Researcher: The target is a phosphopantetheine-binding protein from Actinomycetes, possibly one domain of it: MDTDQLLTELGDGSRESATETDTAGLDALRDRVAALLGEPAESIDYDDNLVDLGLDSIRLMSLVESTVAAGTTVSFAELSETPTVRSWHAVLQH

The starting design is an 89-residue minibinder: SLREEEKRKLRKEAEEMINIQLKYLQERYGIPEGMRNSVKKGLRERAEEIIEEEDDPKEAYLKIIKSILSTIKMVLAILKAMKEAEEKQ

Modelled complex:
């Protein structure tokens, strides 16, 4: 089985490309984060540190609670490690 | 009841969540050491109760999140009240 070869070829481009080029999914998440922060969505870059924009860990855990309650499993610790729209979008896809 | 590997994962997740939230409160407000220790112990005990009670790991995780969030919000309110009282002296 050439799964390791396939993952090597696709992992460098396809996995990163799939998570980074899903602009509709990124924009939907940014809209939700913007609403949480009380900011216009267009003022938030995908790579902005959301803690620097005023997100505290209590608000983050509330977001995780509602996300898990809606049926999507997500780790609060993972989201806390890299608090950006892009990183969260990638975590939520898996 | 949950499988042992599910319990281990939930304990790890709970511990991480508890530590992150207490660190946030410590950095933002400062927590008296006795309060920090008591809150941490209570949160760990409640998480363990939930882990032993639940049959579904997703429902257990959700209950743990709710328990931690509820307690942390209560501690935040207490810390804010203590800070306001100190500033009025």
């Amino acid at each position: 089985m050439d799964t390791d070869q396939l993952l090597t070829e696709l992992g460098d481009g396809s996995r990163e490309s799939a998570t980074e080029t899903d602009t509709a999914g990124l924009d939907a998440l940014r809209d939700r984060v913007a609403a949480l922060l009380g900011e216009p969505a267009e003022s938030i870059d995908y790579d902005d540190n959301l803690v620097d924009l005023g997100l505290d860990s209590i608000r983050l855990m509330s977001l995780v609670e509602s996300t898990v309650a809606a049926g999507t499993t997500v780790s609060f610790a993972e989201l806390s490690e890299t608090p950006t729209v892009r990183s969260w979008h990638a975590v939520l896809q898996h | 009841s949950l499988r042992e590997e599910e319990k281990r994962k939930l304990r790890k997740e709970a511990e991480e969540m508890i530590n992150i939230q207490l660190k946030y409160l410590q950095e933002r407000y400062g927590i008296p050491e006795g309060m920090r220790n008591s809150v941490k112990k209570g949160l760990r005990e409640r998480a363990e109760e939930i882990i032993e009670e639940e049959d579904d790991p997703k429902e257990a995780y959700l209950k743990i999140i709710k328990s931690i969030l509820s307690t942390i919000k209560m501690v935040l309110a207490i810390l804010k009240a203590m800070k306001e009282a100190e500033e009025k002296q």

How does it sit?

Modeller: Every structure and outcome here is predicted, and none is measured. Binder helix 1 lies against target Ser57, Met61 and the stretch from Ser75 to Ala77. Helix 3 follows the helical face bearing target Ile58, Met61, Glu65 and Val68.

Researcher: Take binder Glu13 to Asp and Leu69 to Met. Glu13 hydrogen-bonds to target Ser75, while Leu69 touches target Met61 and Ser62.

Modeller: This design scores far below the start. Met69 adds contact with target Glu65, but Asp13 has no steady partner, perhaps because the shorter acid cannot reach.

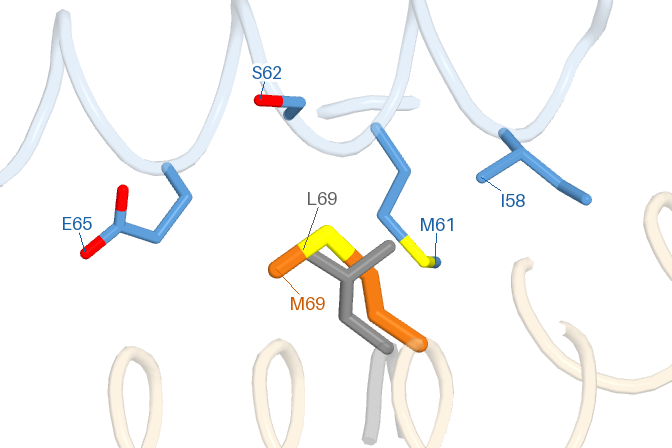
Leu69 to Met near target Ile58, Met61, Ser62 and Glu65, with the old side chain gray, the new orange and target residues blue. Throughout, dashed lines are the polar contacts of just the one model drawn; only those that persist from model to model count as bonds in the text.

Researcher: What about Glu13 to Pro with Met17 to Phe? Met17 rests against target Met61 and Phe76.

Modeller: The calculation strongly disfavors it and yields no reliable placement. Proline may disrupt helix 1, or the ring may crowd the interface.

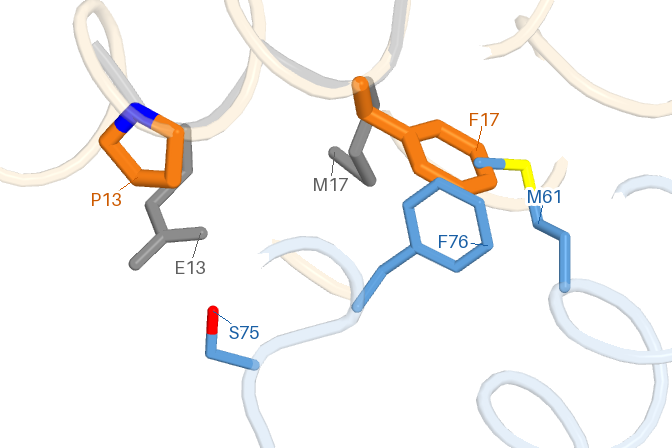
Met17 to Phe and Glu13 to Pro, overlaid on the earlier pose, with target Met61, Ser75 and Phe76.

Researcher: And Glu16 to Ala with Lys66 to Arg? The old residues touch target Ala77 and Glu65, respectively.

Modeller: That comes out ahead in the prediction and becomes the parent sequence, the base for further substitutions. Ala16 only grazes Ala77, while Arg66 forms a salt bridge with Glu65. The charge pairing may help, as may alanine's preference for helices, but their effects are not separated.

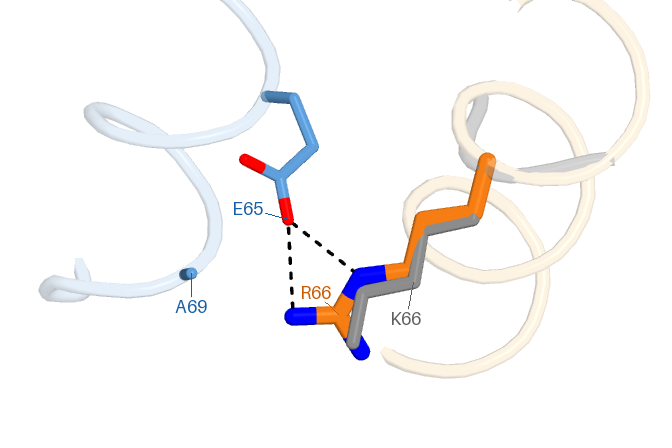
Lys66 to Arg beside target Glu65 and Ala69.

Researcher: How about Tyr24 to Phe and Leu69 to Tyr? Tyr24 meets target Asp56, Ser57 and Ile58, and Leu69 now meets target Met61 and Glu65.

Modeller: It is a poorer predicted binder. Phe24 loses Ser57, and Tyr69 contacts Ile58 while binder Lys73 lets go of it. The larger ring at 69 may displace its neighbor.

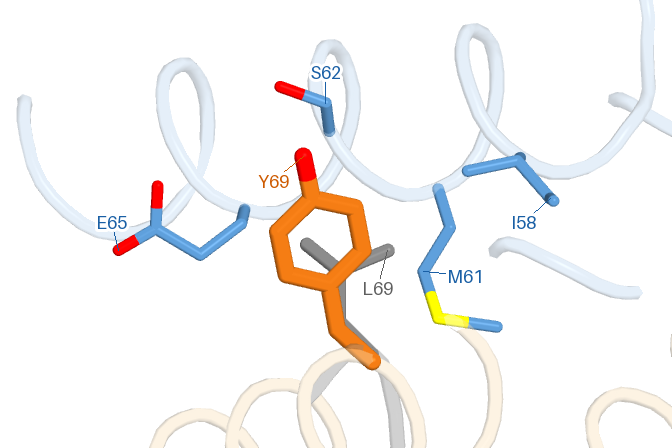
Leu69 to Tyr among target Ile58, Met61, Ser62 and Glu65.

Researcher: Consider Gln21 to Leu with Ile68 to His. Gln21 hydrogen-bonds to target Ser57, and both old residues touch target Met61.

Modeller: The pair is inferior by the score. Both positions keep their packing partners, but leucine cannot make the side-chain hydrogen bonds. That loss, or polar histidine against methionine, could be the cost.

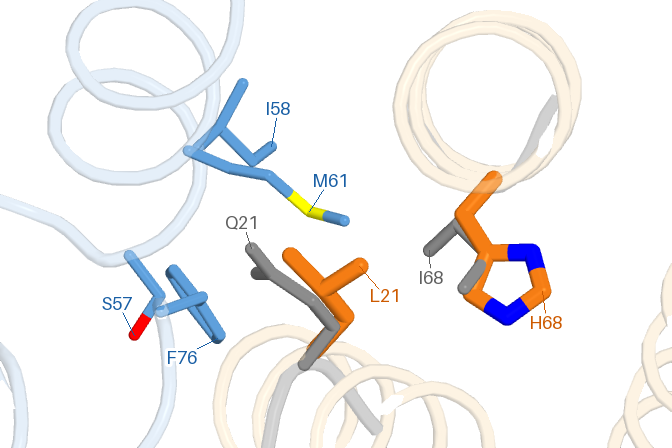
Gln21 to Leu and Ile68 to His with target Ser57, Ile58, Met61 and Phe76.

Researcher: At those same contacts, what of Gln21 to Trp and Ile68 to Tyr?

Modeller: This falls far behind in the prediction. The Ser57 hydrogen bonds vanish, Tyr68 hardly reaches Met61, and binder Tyr24 and Ile72 lose target Ile58. The bulky rings may wedge the surfaces apart.

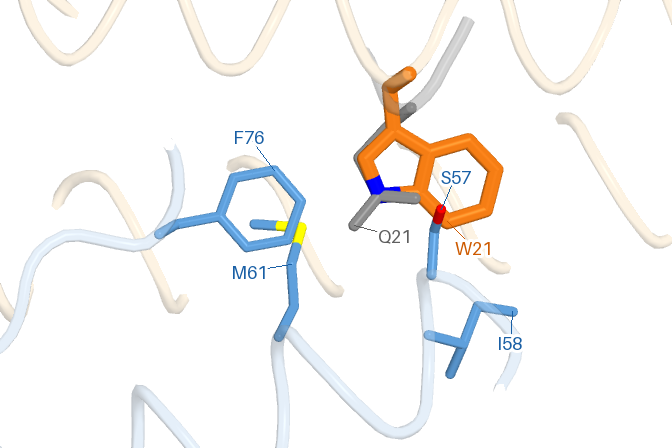
Gln21 to Trp with target Ser57, Ile58, Met61 and Phe76.

Researcher: Take Tyr24 to Val with Leu69 to Arg, changing the residues against target Asp56 to Ile58 and against Met61 and Glu65.

Modeller: It scores far below the parent sequence. Arg69 hydrogen-bonds to target Ser62 and pairs with Glu65, but Val24 merely brushes target Ser57. Valine, short and less suited to helices, may cost more than those bonds repay.

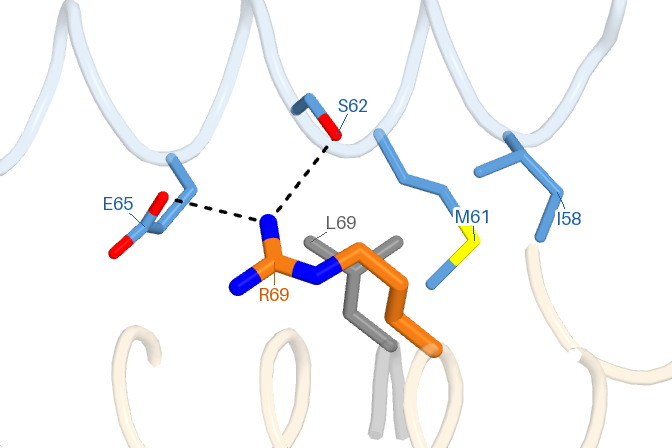
Leu69 to Arg among target Ile58, Met61, Ser62 and Glu65.

Researcher: And Glu13 to Gly with Leu62 to Phe? Glu13 now hydrogen-bonds to target Ser75 and the backbone of Phe76 and Ala77. Leu62 lies against target Glu65, Val68 and Ala69.

Modeller: This is a much poorer predicted binder, with no dependable pose. Glycine removes the bonding carboxylate and may loosen the helix, though Phe62 could also fit badly.

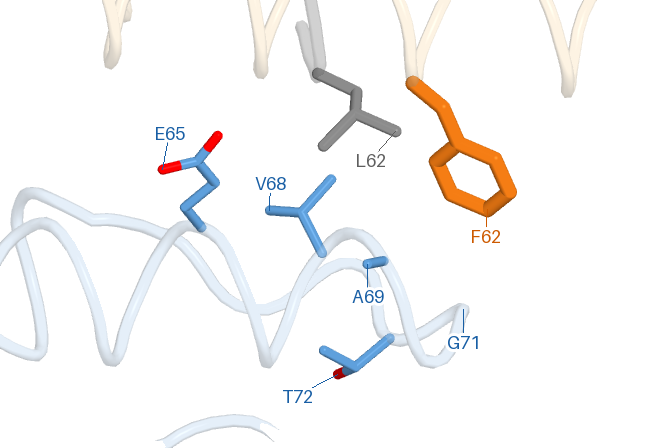
Leu62 to Phe near target Glu65, Val68, Ala69, Gly71 and Thr72.

Researcher: What about Lys12 to Arg and Gln21 to Ser? Lys12 has no steady contact, whereas Gln21 bonds to target Ser57 and touches Ile58 and Met61.

Modeller: The design is superior by the score and becomes the parent sequence. Arg12 also lacks a steady partner. Ser21 keeps a hydrogen bond to Ser57, and binder Ala16 settles against target Phe76 and Ala77. A smaller polar residue may let helix 1 seat better, although Arg12 could contribute.

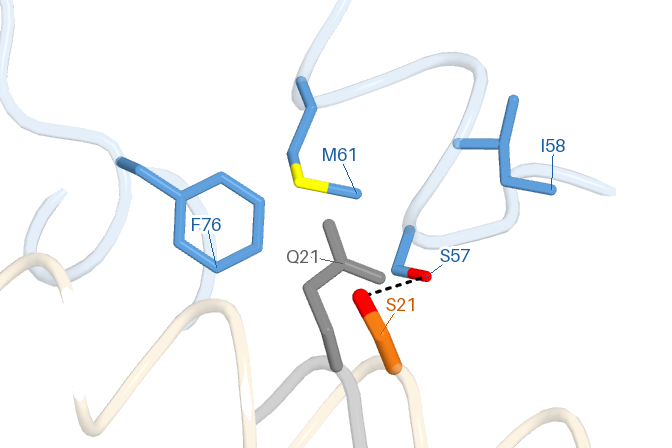
Gln21 to Ser with target Ser57, Ile58, Met61 and Phe76.

Researcher: Consider Glu13 to Leu with Met17 to Phe. The glutamate bonds around target Ser75, and the methionine covers target Met61 and Phe76.

Modeller: It is heavily disfavored by the calculation, and its placement is uncertain. Leucine suits helices but cannot replace glutamate's hydrogen bonds, a plausible cause alongside the bulk of Phe17.

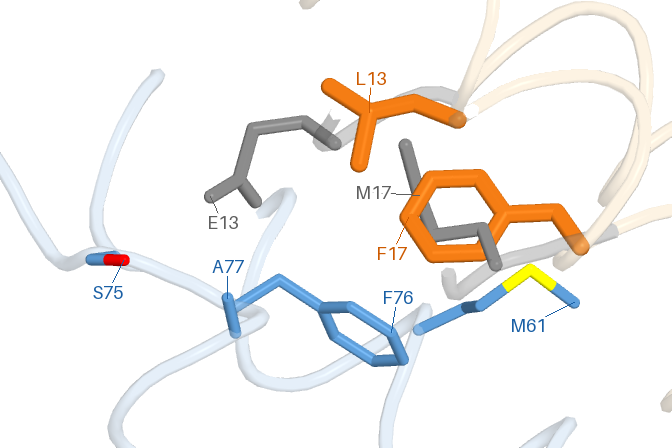
Glu13 to Leu and Met17 to Phe with target Met61, Ser75, Phe76 and Ala77.

Researcher: How do Ile20 to Phe and Leu69 to Arg fare? Ile20 touches target Phe76, and Leu69 now touches target Ile58 and Met61.

Modeller: They score about level with the parent sequence, which stays. Phe20 adds target Val51, Ser57, Leu60 and Ser80, and Arg69 hydrogen-bonds to target Ser62. The contacts do not explain why this brings no gain.

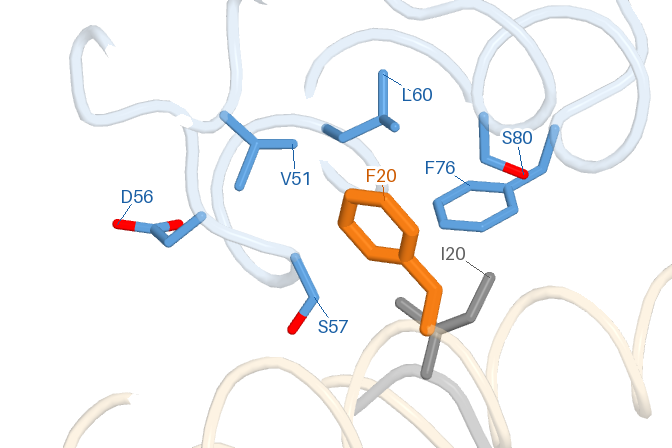
Ile20 to Phe among target Val51, Asp56, Ser57, Leu60, Phe76 and Ser80.

Researcher: And Lys58 to Met with Ile72 to Asp? Binder Lys58 rests on target Val68, and Ile72 on target Ile58.

Modeller: That comes out behind in the prediction. Met58 only skims target Val68 and Thr73, and binder Ser21 loses its hydrogen bond. Asp72 remains against Ile58, where a charge probably gives up water without compensation.

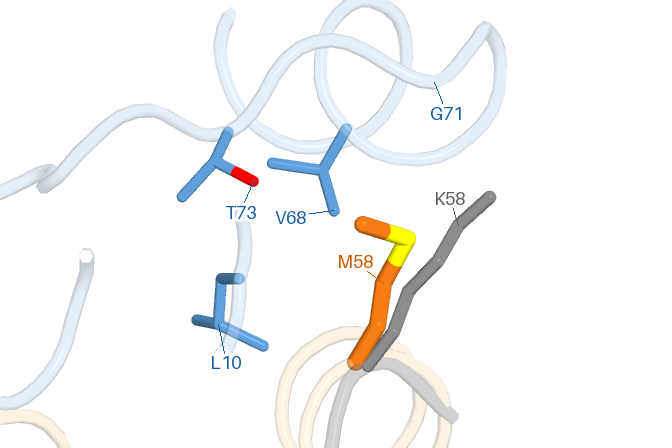
Lys58 to Met, with the old binder overlaid on the new pose, near target Leu10, Val68, Gly71 and Thr73.

Researcher: Take Ala16 to Gly and Tyr61 to Arg. Ala16 meets target Phe76 and Ala77. Tyr61 lies on target Val64 and Val68 and bonds to the Phe76 backbone.

Modeller: The design is far inferior by the score, with no trustworthy arrangement. Arginine probably cannot reproduce tyrosine's combined packing and bonding, and glycine may weaken helix 1.

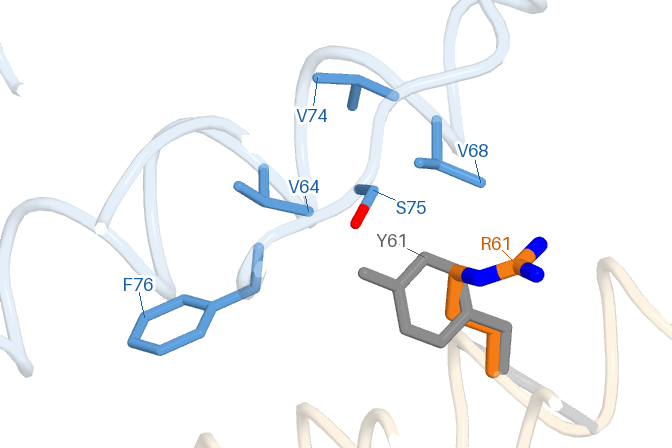
Tyr61 to Arg, overlaid on the earlier pose, with target Val64, Val68, Val74, Ser75 and Phe76.

Researcher: What of Ala16 to Val with Tyr24 to Leu? Ala16 has those same partners, and Tyr24 now touches only target Asp56.

Modeller: The prediction is essentially unchanged, so neither is kept. Both retain their partners, and binder Arg28 gains a salt bridge to Asp56. These positions seem to tolerate some nonpolar alternatives.

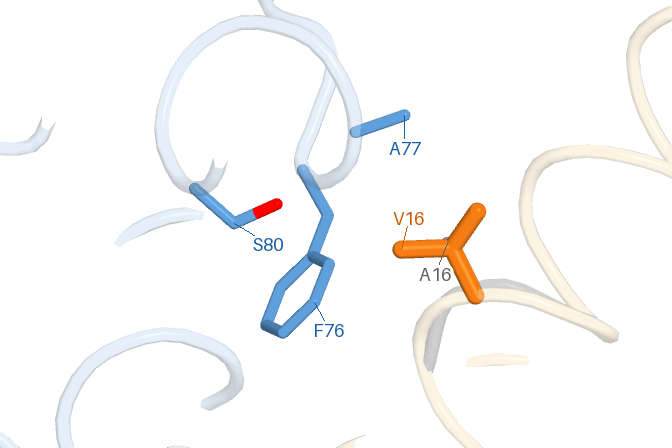
Ala16 to Val beside target Phe76, Ala77 and Ser80.

Researcher: And Lys9 to Arg with Leu69 to Arg? Lys9 has no steady partner, while Leu69 sits on target Ile58 and Met61.

Modeller: It roughly ties with the parent sequence, which is retained. Arg9 stays unengaged, and Arg69 keeps both contacts while bonding to target Ser62. Arginine's hydrocarbon stem may stand in for leucine, suggesting Val24 as the earlier liability, albeit in a different parent sequence.

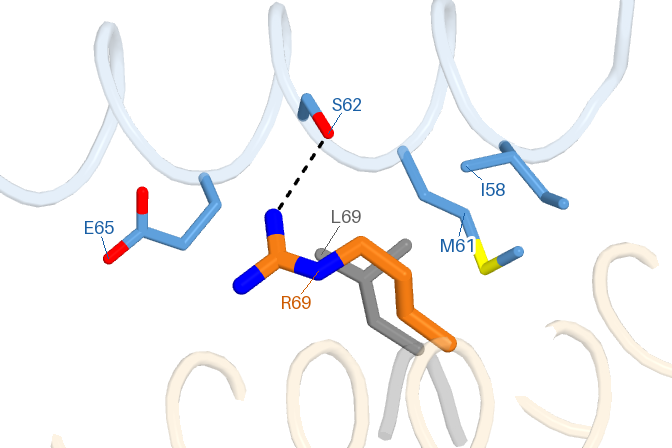
Leu69 to Arg with target Ile58, Met61, Ser62 and Glu65.

Researcher: Consider Glu13 to Gln and Ala16 to Lys. Both old residues engage the target stretch from Ser75 to Ala77.

Modeller: This scores far below the parent sequence. Gln13 holds no steady contact, and Lys16 scarcely meets Ala77. Glutamine has glutamate's length without its charge, which probably suits the backbone NH groups where a target helix begins. Lys16 may also interfere.

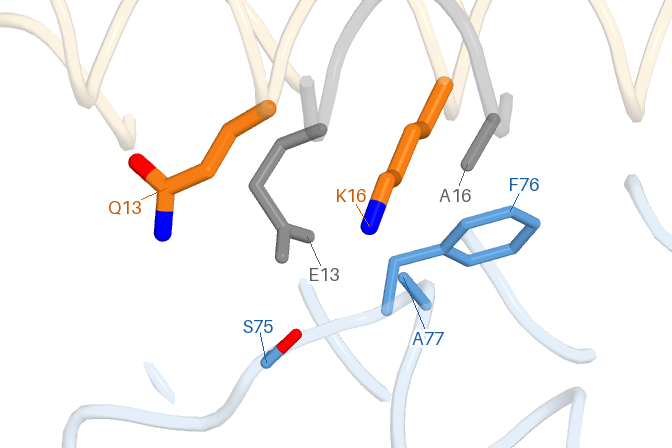
Glu13 to Gln and Ala16 to Lys with target Ser75, Phe76 and Ala77.

Researcher: Which design is best overall?

Modeller: The one carrying Lys12 to Arg, Glu16 to Ala, Gln21 to Ser and Lys66 to Arg. It is a better predicted binder than the start, with a confidently modelled interface: SLREEEKRKLRREAEAMINISLKYLQERYGIPEGMRNSVKKGLRERAEEIIEEEDDPKEAYLKIIRSILSTIKMVLAILKAMKEAEEKQ

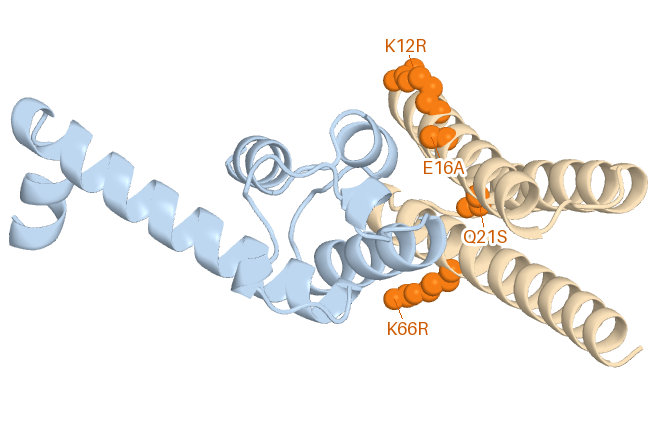
The final complex, with the target pale blue, the binder pale orange and side chains that differ from the start as orange spheres.

Researcher: What does this target want from a binder?

Modeller: The predictions favor glutamate at binder position 13, bonding to target Ser75 and the following backbone. Every design replacing it falls far behind, although each carries a second substitution. They also favor a compact nonpolar residue at 16, a small hydrogen-bonding one at 21 facing target Ser57, and arginine at 66 facing target Glu65.

In the favored design, binder Met17, Ile20, Tyr61, Leu62, Ile65, Ile68 and Ile72 cover the hydrophobic surface of target Ile58, Met61, Val64, Val68 and Phe76. Phenylalanine at 20, leucine at 24 and arginine at 69 appear tolerated, but extra contacts alone promise no gain. With the same caution about paired substitutions, the predictions argue against glycine or proline in helix 1, aromatic rings at 17, 21 or 68, arginine at 61, and an acid against target Ile58.